# A Greasy Patch Ringed by Charge: Designing a Helical Binder

How does a small protein hold on to a surface that is oily in the middle and charged around the edge? The binding site here offers proline, valine and methionine side chains, which favor nonpolar partners. Beside them sit an asparagine that can hydrogen-bond, an acidic glutamate and several basic lysines. A binder has to satisfy all of these at once.

The target is a UPF0033 domain-containing protein from Coriobacteriia, and the sequence shown may be one domain of it. The binder is an 82-residue minibinder. Every structure and every outcome below is computed; none has been measured in a laboratory.

Target sequence: MIEVDARGLSCPEPVMMAMQAVKTHSGQSVRVLVSTAIARDNVVAMARRKKKTAAVEQVGDDFAIVIE

Starting design: SIDPELLNPRQRRDYDDSVRIIKMMLRLIRSGELEDLIVGLRIVKRNHSREARRIFVELMREALERAGERRALRIFEEIFGQ

In silico complex, binder last:
Amino acid sequence: MIEVDARGLSCPEPVMMAMQAVKTHSGQSVRVLVSTAIARDNVVAMARRKKKTAAVEQVGDDFAIVIE
Amino acid sequence: SIDPELLNPRQRRDYDDSVRIIKMMLRLIRSGELEDLIVGLRIVKRNHSREARRIFVELMREALERAGERRALRIFEEIFGQ
Repeated sequence: MIEVDARGLSCPEPVMMAMQAVKTHSGQSVRVLVSTAIARDNVVAMARRKKKTAAVEQVGDDFAIVIE
Repeated sequence: SIDPELLNPRQRRDYDDSVRIIKMMLRLIRSGELEDLIVGLRIVKRNHSREARRIFVELMREALERAGERRALRIFEEIFGQ
């Protein structure tokens, strides 16, 4: 599983980091950490556009999105 | 062009963020990843405040012109300009 910590970053950086990780690590699960609901929603939408699943979990005040 | 020494703290944060975002976008352009570039640009248009977007647009246009990326510049103008 590839971890991407994008907490504290402004849109669209979290999505761009997630896209790069998914492309670079094809065939592996990617777990993305973000600190805002807007970033969460953008990462989920990106994953769905790429025909992948996106499982969201709350991590304290942050969000983790597991893309498979 | 924007002089970062004349910016207030909020504008300077937007400036520094834009510099990072533009560097990532230039890598996408150089690798031919234009679909991913469009995703990022549309998120900026949708989610940036008016002032943050203004700073991004000015810096990105300058960067694309300086890099000679004509195709990417047309895509950018289609999204942000008329």

Two binder helices and the loops beside them face the target. In the starting model, helix 1 places Ile21, Met24 and Met25 against target Pro12, Glu13 and Met16, while Arg20 forms a salt bridge with target Glu13. Helix 2 places Ile43 against target Pro12, Val15 and Asn42. Binder Glu33 and Asp36 pair with target Lys23, and Asp36 also reaches target Lys50.

Each design below is compared with the current lead, which at first is the starting design. Try to answer each question before reading on.

## Ile21→Leu + Met25→Leu

Problem: In the current lead, Ile21 on helix 1 touches target Pro12 and Glu13, and Met25, one turn along, touches target Met16. Can leucine, also nonpolar, replace both?

Solution: The design underperforms in silico by a wide margin, so the lead stays. Leu21 keeps target Pro12 but loses Glu13, Leu25 still meets Met16, and binder Asn47 gains contact with target Cys11. These small shifts don't explain so large a drop, and the pair can't be split into separate effects.

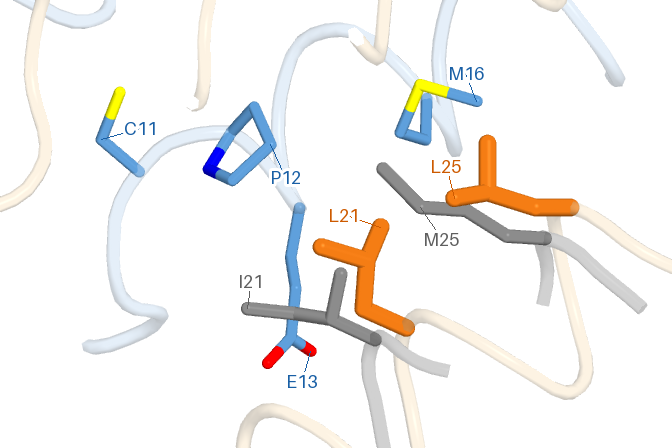
Close-up of Ile21→Leu + Met25→Leu near target Cys11, Pro12, Glu13 and Met16, with the old side chains gray, the new ones orange and the target's residues blue. In every panel, a dashed line is a polar contact in that particular model; the discussion ignores those that don't recur across predictions.

## Ile43→Gln + Arg46→Asp

Problem: Ile43 on helix 2 rests against target Pro12, Val15 and Asn42. Nearby, Arg46 hydrogen-bonds to target Asn42. What happens if the first becomes polar and the second acidic?

Solution: In silico, this design underperforms the current lead heavily and is dropped. Gln43 still touches the same three target residues, but Asp46 has no lasting contact. Hydrogen bonds from binder Asp17 to target Ser10 and from Asn47 to target Asn42 also vanish, as does Val39's contact with target Met19. A polar amide probably suits the nonpolar surface of Pro12 and Val15 poorly, though Asp46 may share the blame.

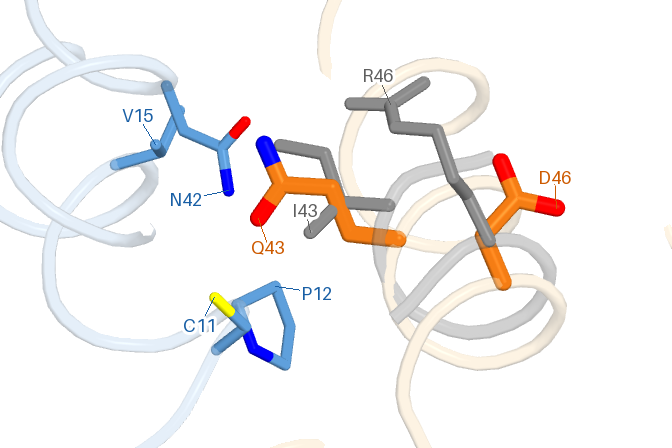
Close-up of Ile43→Gln + Arg46→Asp beside target Cys11, Pro12, Val15 and Asn42.

## Ile21→Pro + Asn47→Phe

Problem: Ile21, within helix 1, touches target Pro12 and Glu13. Asn47, late in helix 2, hydrogen-bonds to target Asn42. Can the interface accept a proline at the first position and an aromatic ring at the second?

Solution: It underperforms in silico, and by a lot; the lead is unchanged. The model gives no reliable placement of the binder, so the new contacts can't be read. Proline tends to disrupt helices, which is a likely contributor, but Phe47 was changed at the same time.

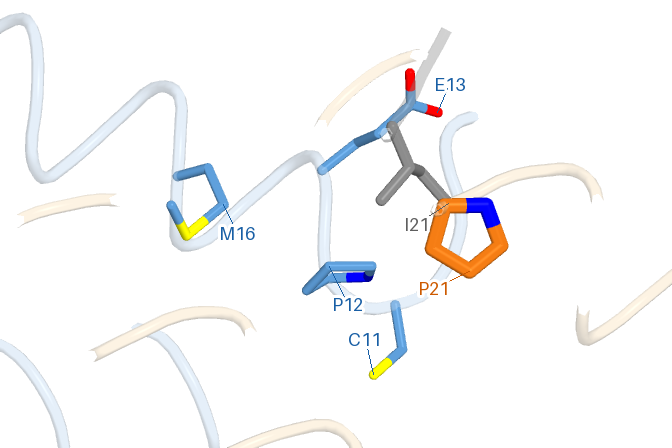
Close-up of Ile21→Pro near target Cys11, Pro12, Glu13 and Met16.

## Ile43→Lys

Problem: Ile43 returns, this time alone. It covers target Pro12 and Val15 and touches Asn42. Could a long, charged lysine do better by adding a hydrogen bond?

Solution: No: the design underperforms the current lead in silico by a large margin. Lys43 does hydrogen-bond to target Asn42, and it touches Cys11, Pro12 and Val15 as well. Elsewhere, Asp17 loses its bond to target Ser10 and Asp36 its salt bridge with Lys23. More contacts don't mean a better design here, perhaps because a positive charge is costly to hold against nonpolar neighbors.

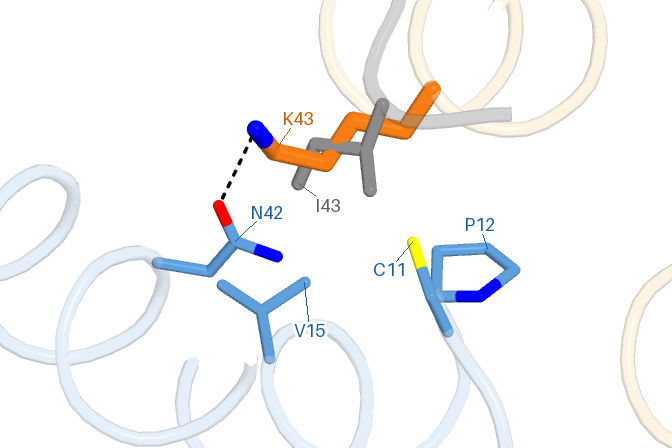
Close-up of Ile43→Lys with target Cys11, Pro12, Val15 and Asn42.

## Met24→Phe + Met25→Lys

Problem: Met24 and Met25 are neighbors on helix 1. The first touches target Glu13 and Met16, the second Met16 alone. Will a ring and a charge serve in place of two flexible, nonpolar chains?

Solution: The lead holds, since this design underperforms far behind it in silico. No trustworthy arrangement of the complex emerges, so there are no new contacts to compare. Lysine brings charge to a spot facing a methionine, which may hurt, but the effect of Phe24 can't be separated from it.

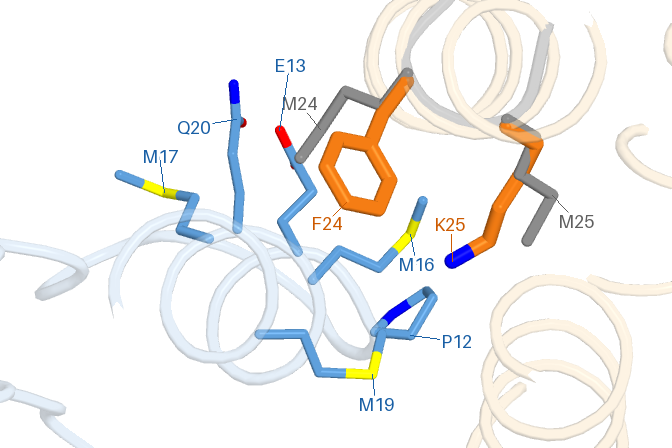
Close-up of Met24→Phe + Met25→Lys, laid onto the earlier design's pose, near target Pro12, Glu13, Met16, Met17, Met19 and Gln20.

## Ile21→Thr + Ile43→Ala

Problem: Both isoleucines touch target Pro12, one from each helix; Ile21 also meets target Glu13, and Ile43 meets Val15 and Asn42. Can both be trimmed?

Solution: Trimming them makes a design that strongly underperforms in silico, and the lead remains. Thr21 and Ala43 each keep only target Pro12. Around them, the salt bridge to target Lys50 passes from binder Asp36 to Glu35. The likely reason is lost nonpolar surface, shared between the two positions in unknown proportion.

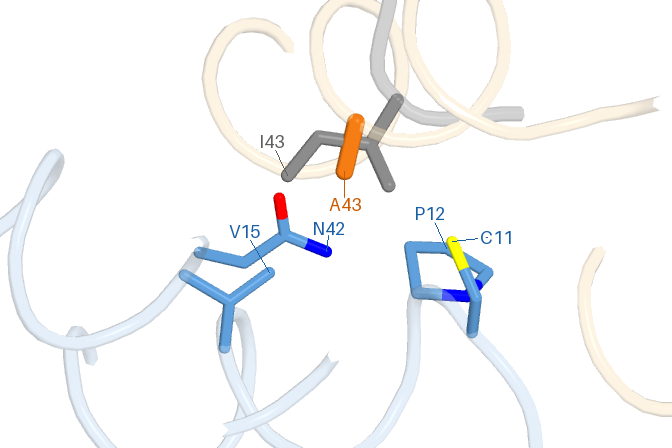
Close-up of Ile43→Ala near target Cys11, Pro12, Val15 and Asn42.

## Glu33→Val

Problem: Glu33 sits in the loop between the helices and forms a salt bridge with target Lys23. Is the charge needed, or would a nonpolar side chain do?

Solution: The valine design plainly underperforms the current lead in silico, so Glu33 is kept. Val33 makes only slight contact with target Lys23. Valine has no negative charge to offer a lysine, and the lost salt bridge probably accounts for the setback.

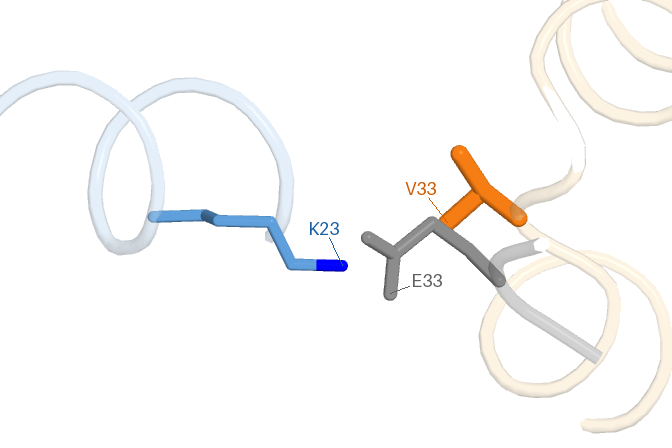
Close-up of Glu33→Val beside target Lys23.

## Arg13→Lys

Problem: Arg13, near the start of helix 1, has no lasting contact with the target. Does swapping one basic residue for another change anything?

Solution: In silico, the design neither outperforms nor underperforms the lead; the two are about level, and the lead stays as it was. Lys13 gains a hydrogen bond to target Ser10. That bond appears to add little, perhaps because it lies at the polar rim of the site.

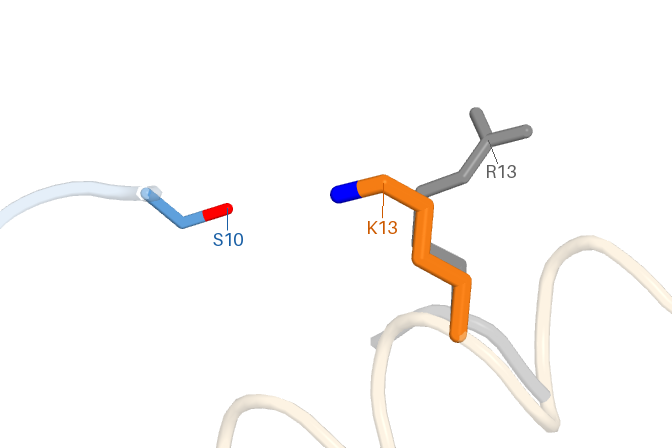
Close-up of Arg13→Lys beside target Ser10.

## Arg20→Met + Glu33→Gln

Problem: Two charged contacts are at stake. Arg20 on helix 1 pairs with target Glu13, and Glu33 in the loop pairs with target Lys23. Can neutral side chains of similar length stand in?

Solution: They can't in this model, where the design underperforms by a wide margin in silico and leaves the lead in place. The predicted complex is too uncertain for its contacts to be trusted. Removing both charges at once would give up two salt bridges, a plausible cause, though the share of each is unknown.

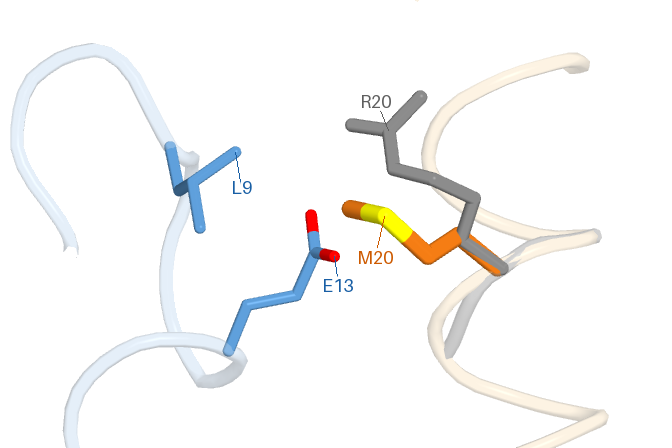
Close-up of Arg20→Met, laid onto the earlier design's pose, near target Leu9 and Glu13.

## Arg20→Glu

Problem: Now Arg20 changes alone. Its positive charge pairs with the negative charge of target Glu13. What if the binder's charge is reversed?

Solution: Reversal is costly: the design underperforms the current lead in silico by a large margin. Glu20 has only a slight contact with target Glu13, while binder Ile43 and Asn47 both gain contact with target Cys11. Two negative charges repel, which is the likely reason, and the new contacts don't make up for it.

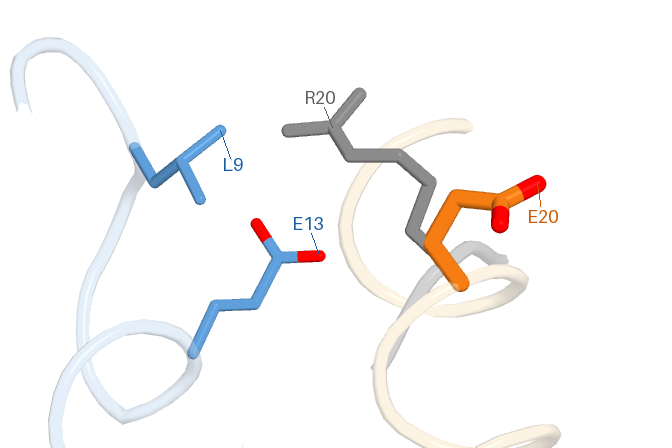
Close-up of Arg20→Glu near target Leu9 and Glu13.

## Arg46→Thr

Problem: Arg46 on helix 2 hydrogen-bonds to target Asn42, as does its neighbor Asn47. Can a short threonine take over from the arginine?

Solution: The design underperforms in silico, clearly though not drastically, and the lead is retained. Thr46 makes no stable contact with the target, and Asn47 loses its own bond to target Asn42. The loss of both hydrogen bonds together may be what costs this design.

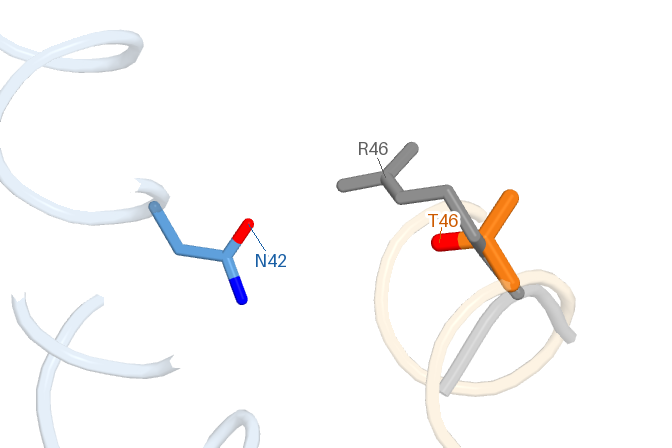
Close-up of Arg46→Thr beside target Asn42.

## Val39→Met + Gly40→Ala

Problem: Val39 on helix 2 touches target Met19. Next to it, Gly40 has only a faint contact with target Pro12. Would more side chain at both positions help?

Solution: Here the design outperforms the current lead in silico, and by a wide margin, so it becomes the new lead. Met39 reaches target Met19, Met46 and Arg49, and Ala40 touches Met16. Ile21 gives up its contact with target Glu13. The probable gain is added nonpolar contact with the target's methionines, but the edits came together and neither can claim the credit.

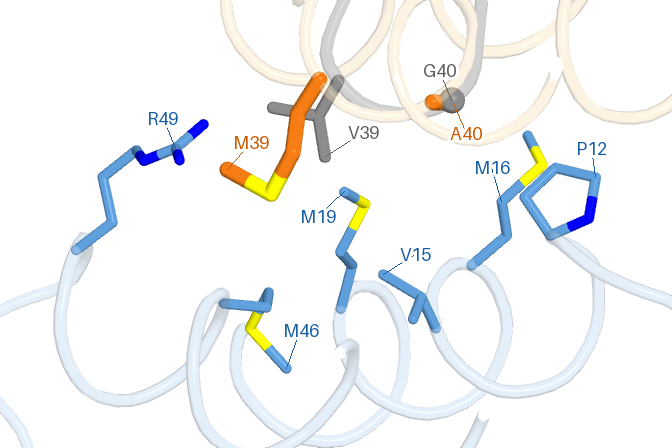
Close-up of Val39→Met + Gly40→Ala near target Pro12, Val15, Met16, Met19, Met46 and Arg49.

## Glu33→Pro + Ile43→Phe

Problem: The lead now carries Met39 and Ala40. It still has Glu33 paired with target Lys23, and Ile43 against target Pro12, Val15 and Asn42. Can a loop proline and a larger, aromatic side chain replace them?

Solution: Measured against the new lead in silico, this design underperforms badly and is set aside. Pro33 has no lasting contact. Phe43 keeps target Val15 and Asn42 but loses Pro12, and the hydrogen bonds from binder Arg46 and Asn47 to Asn42 disappear. Phenylalanine may be too bulky for this spot, though the lost charge at position 33 could matter as much.

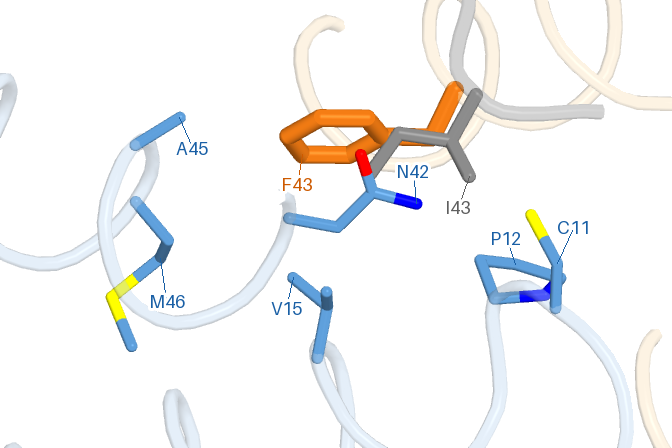
Close-up of Ile43→Phe with target Cys11, Pro12, Val15, Asn42, Ala45 and Met46.

## Ile43→Trp

Problem: Ile43 alone is replaced by the largest side chain of all. Is there room for it beside target Pro12, Val15 and Asn42?

Solution: Apparently not, as the design underperforms the lead in silico by a large margin. The model can't place the complex with confidence, so its contacts remain unknown. Sheer size is the likely obstacle.

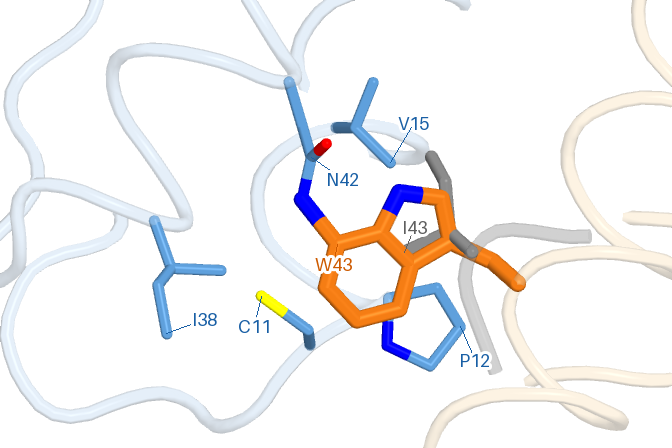
Close-up of Ile43→Trp near target Cys11, Pro12, Val15, Ile38 and Asn42.

## His48→Gln

Problem: His48, in the loop after helix 2, hydrogen-bonds through its side chain to the backbone of target Cys11. Can glutamine, polar but not aromatic, do the same job?

Solution: It can, and the design outperforms the lead in silico by a clear margin, becoming the lead in its turn. Gln48 keeps the bond to the backbone of target Cys11 and also rests against that residue. Binder Arg20 and Asn47 gain contacts with target Glu13 and Ile38. The flexible amide probably keeps the polar link while allowing closer contact.

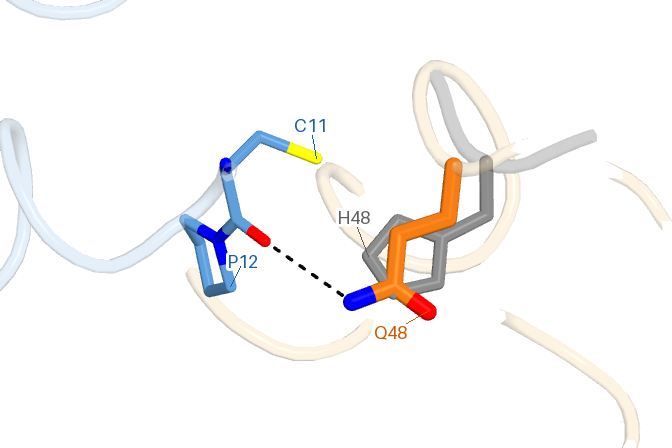
Close-up of His48→Gln beside target Cys11 and Pro12.

## Arg46→Val

Problem: Arg46 again, now in a lead that also carries Gln48. It still hydrogen-bonds to target Asn42. Does a nonpolar valine, which can't make that bond, change the result?

Solution: There is no real difference: the design performs on a par with the lead in silico, and the lead keeps its arginine. Val46 has no stable contact with the target. Since Asn47 can still bond to target Asn42, the arginine's own bond may be dispensable.

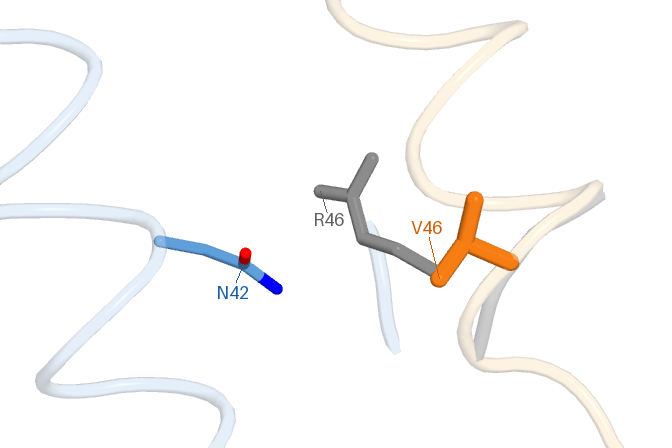
Close-up of Arg46→Val beside target Asn42.

## Asp17→Ser + Ile43→Leu

Problem: Asp17 on helix 1 hydrogen-bonds to target Ser10. Ile43 now touches target Cys11 as well as Pro12, Val15 and Asn42. Will a smaller polar residue and a close relative of isoleucine be accepted?

Solution: This design underperforms the lead in silico, by a plain margin. Ser17 bonds to target Glu13 instead of Ser10. Leu43 keeps only Pro12 and Val15, and Gln48 no longer rests against target Cys11. Leucine's different shape may fit less well, but the serine can't be ruled out as the cause.

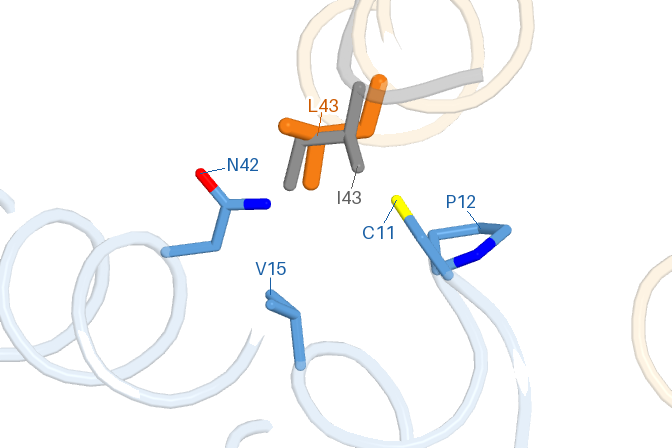
Close-up of Ile43→Leu near target Cys11, Pro12, Val15 and Asn42.

## Asn47→Trp

Problem: Asn47 touches target Cys11 and Ile38 and hydrogen-bonds to Asn42. Could a large aromatic side chain make more of this position?

Solution: The tryptophan design clearly underperforms in silico, and the lead stands. Trp47 hydrogen-bonds to the backbone of target Cys11 but loses all of asparagine's contacts. Gln48 loses its hold on Cys11, and Arg46 its bond to Asn42. The bulky ring probably crowds out its neighbors.

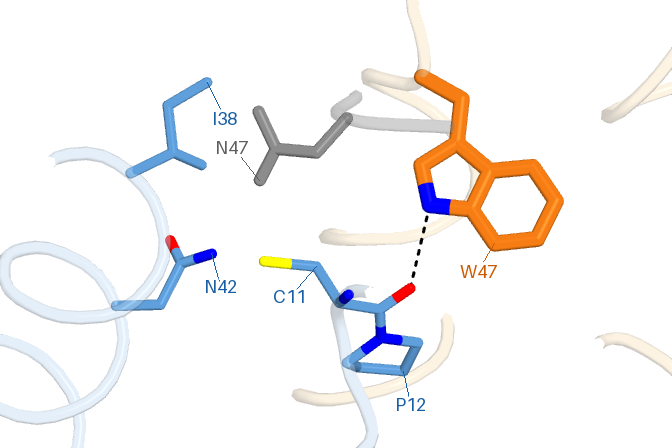
Close-up of Asn47→Trp with target Cys11, Pro12, Ile38 and Asn42.

## The final design

The best design overall is the starting sequence with Val39→Met, Gly40→Ala and His48→Gln. It outperforms the start by a wide margin in silico, with a confidently modelled interface.

Final design: SIDPELLNPRQRRDYDDSVRIIKMMLRLIRSGELEDLIMALRIVKRNQSREARRIFVELMREALERAGERRALRIFEEIFGQ

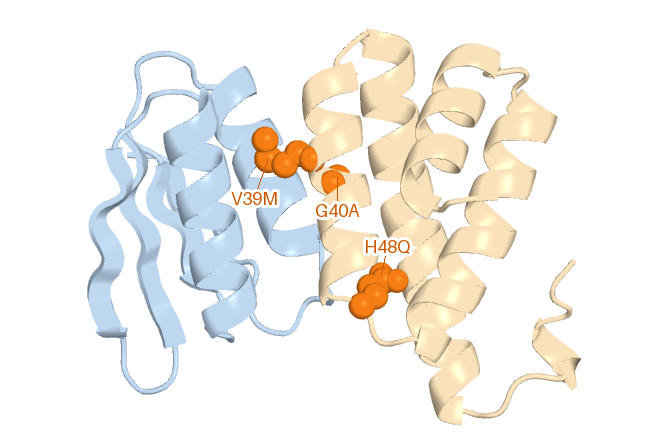
The whole final complex, with the target pale blue, the binder pale orange and the side chains that differ from the start shown as orange spheres.

## What this target wants from a binder

The predictions favor isoleucine at position 43, against target Cys11, Pro12, Val15 and Asn42. Lysine and tryptophan each fail there alone; glutamine, alanine, phenylalanine and leucine also fall short, but always beside a second edit. A mid-sized, nonpolar, branched side chain looks best.

Charges should answer the target's own. Arginine at position 20 suits target Glu13, and glutamate there is heavily penalized. Glutamate at position 33 suits target Lys23, and valine is a poorer choice.

Methionine at 39 with alanine at 40 is favored as a pair, near the target's methionines. Glutamine at 48 is preferred to histidine for holding target Cys11. Asparagine at 47 is preferred to tryptophan, which disturbs the polar contacts around it.

Some positions are more forgiving. Position 13 takes arginine or lysine equally well. Position 46 takes valine without loss in the later lead, although threonine is worse in the earlier one.

Doubt remains on helix 1. Changes at Asp17, Ile21, Met24 and Met25 all accompany weaker results, but never alone, so keeping these residues is the cautious choice. Overall, the predictions advise against placing charge or excess bulk in the nonpolar center, removing the charges that pair with Glu13 and Lys23, and judging a design by its number of contacts alone.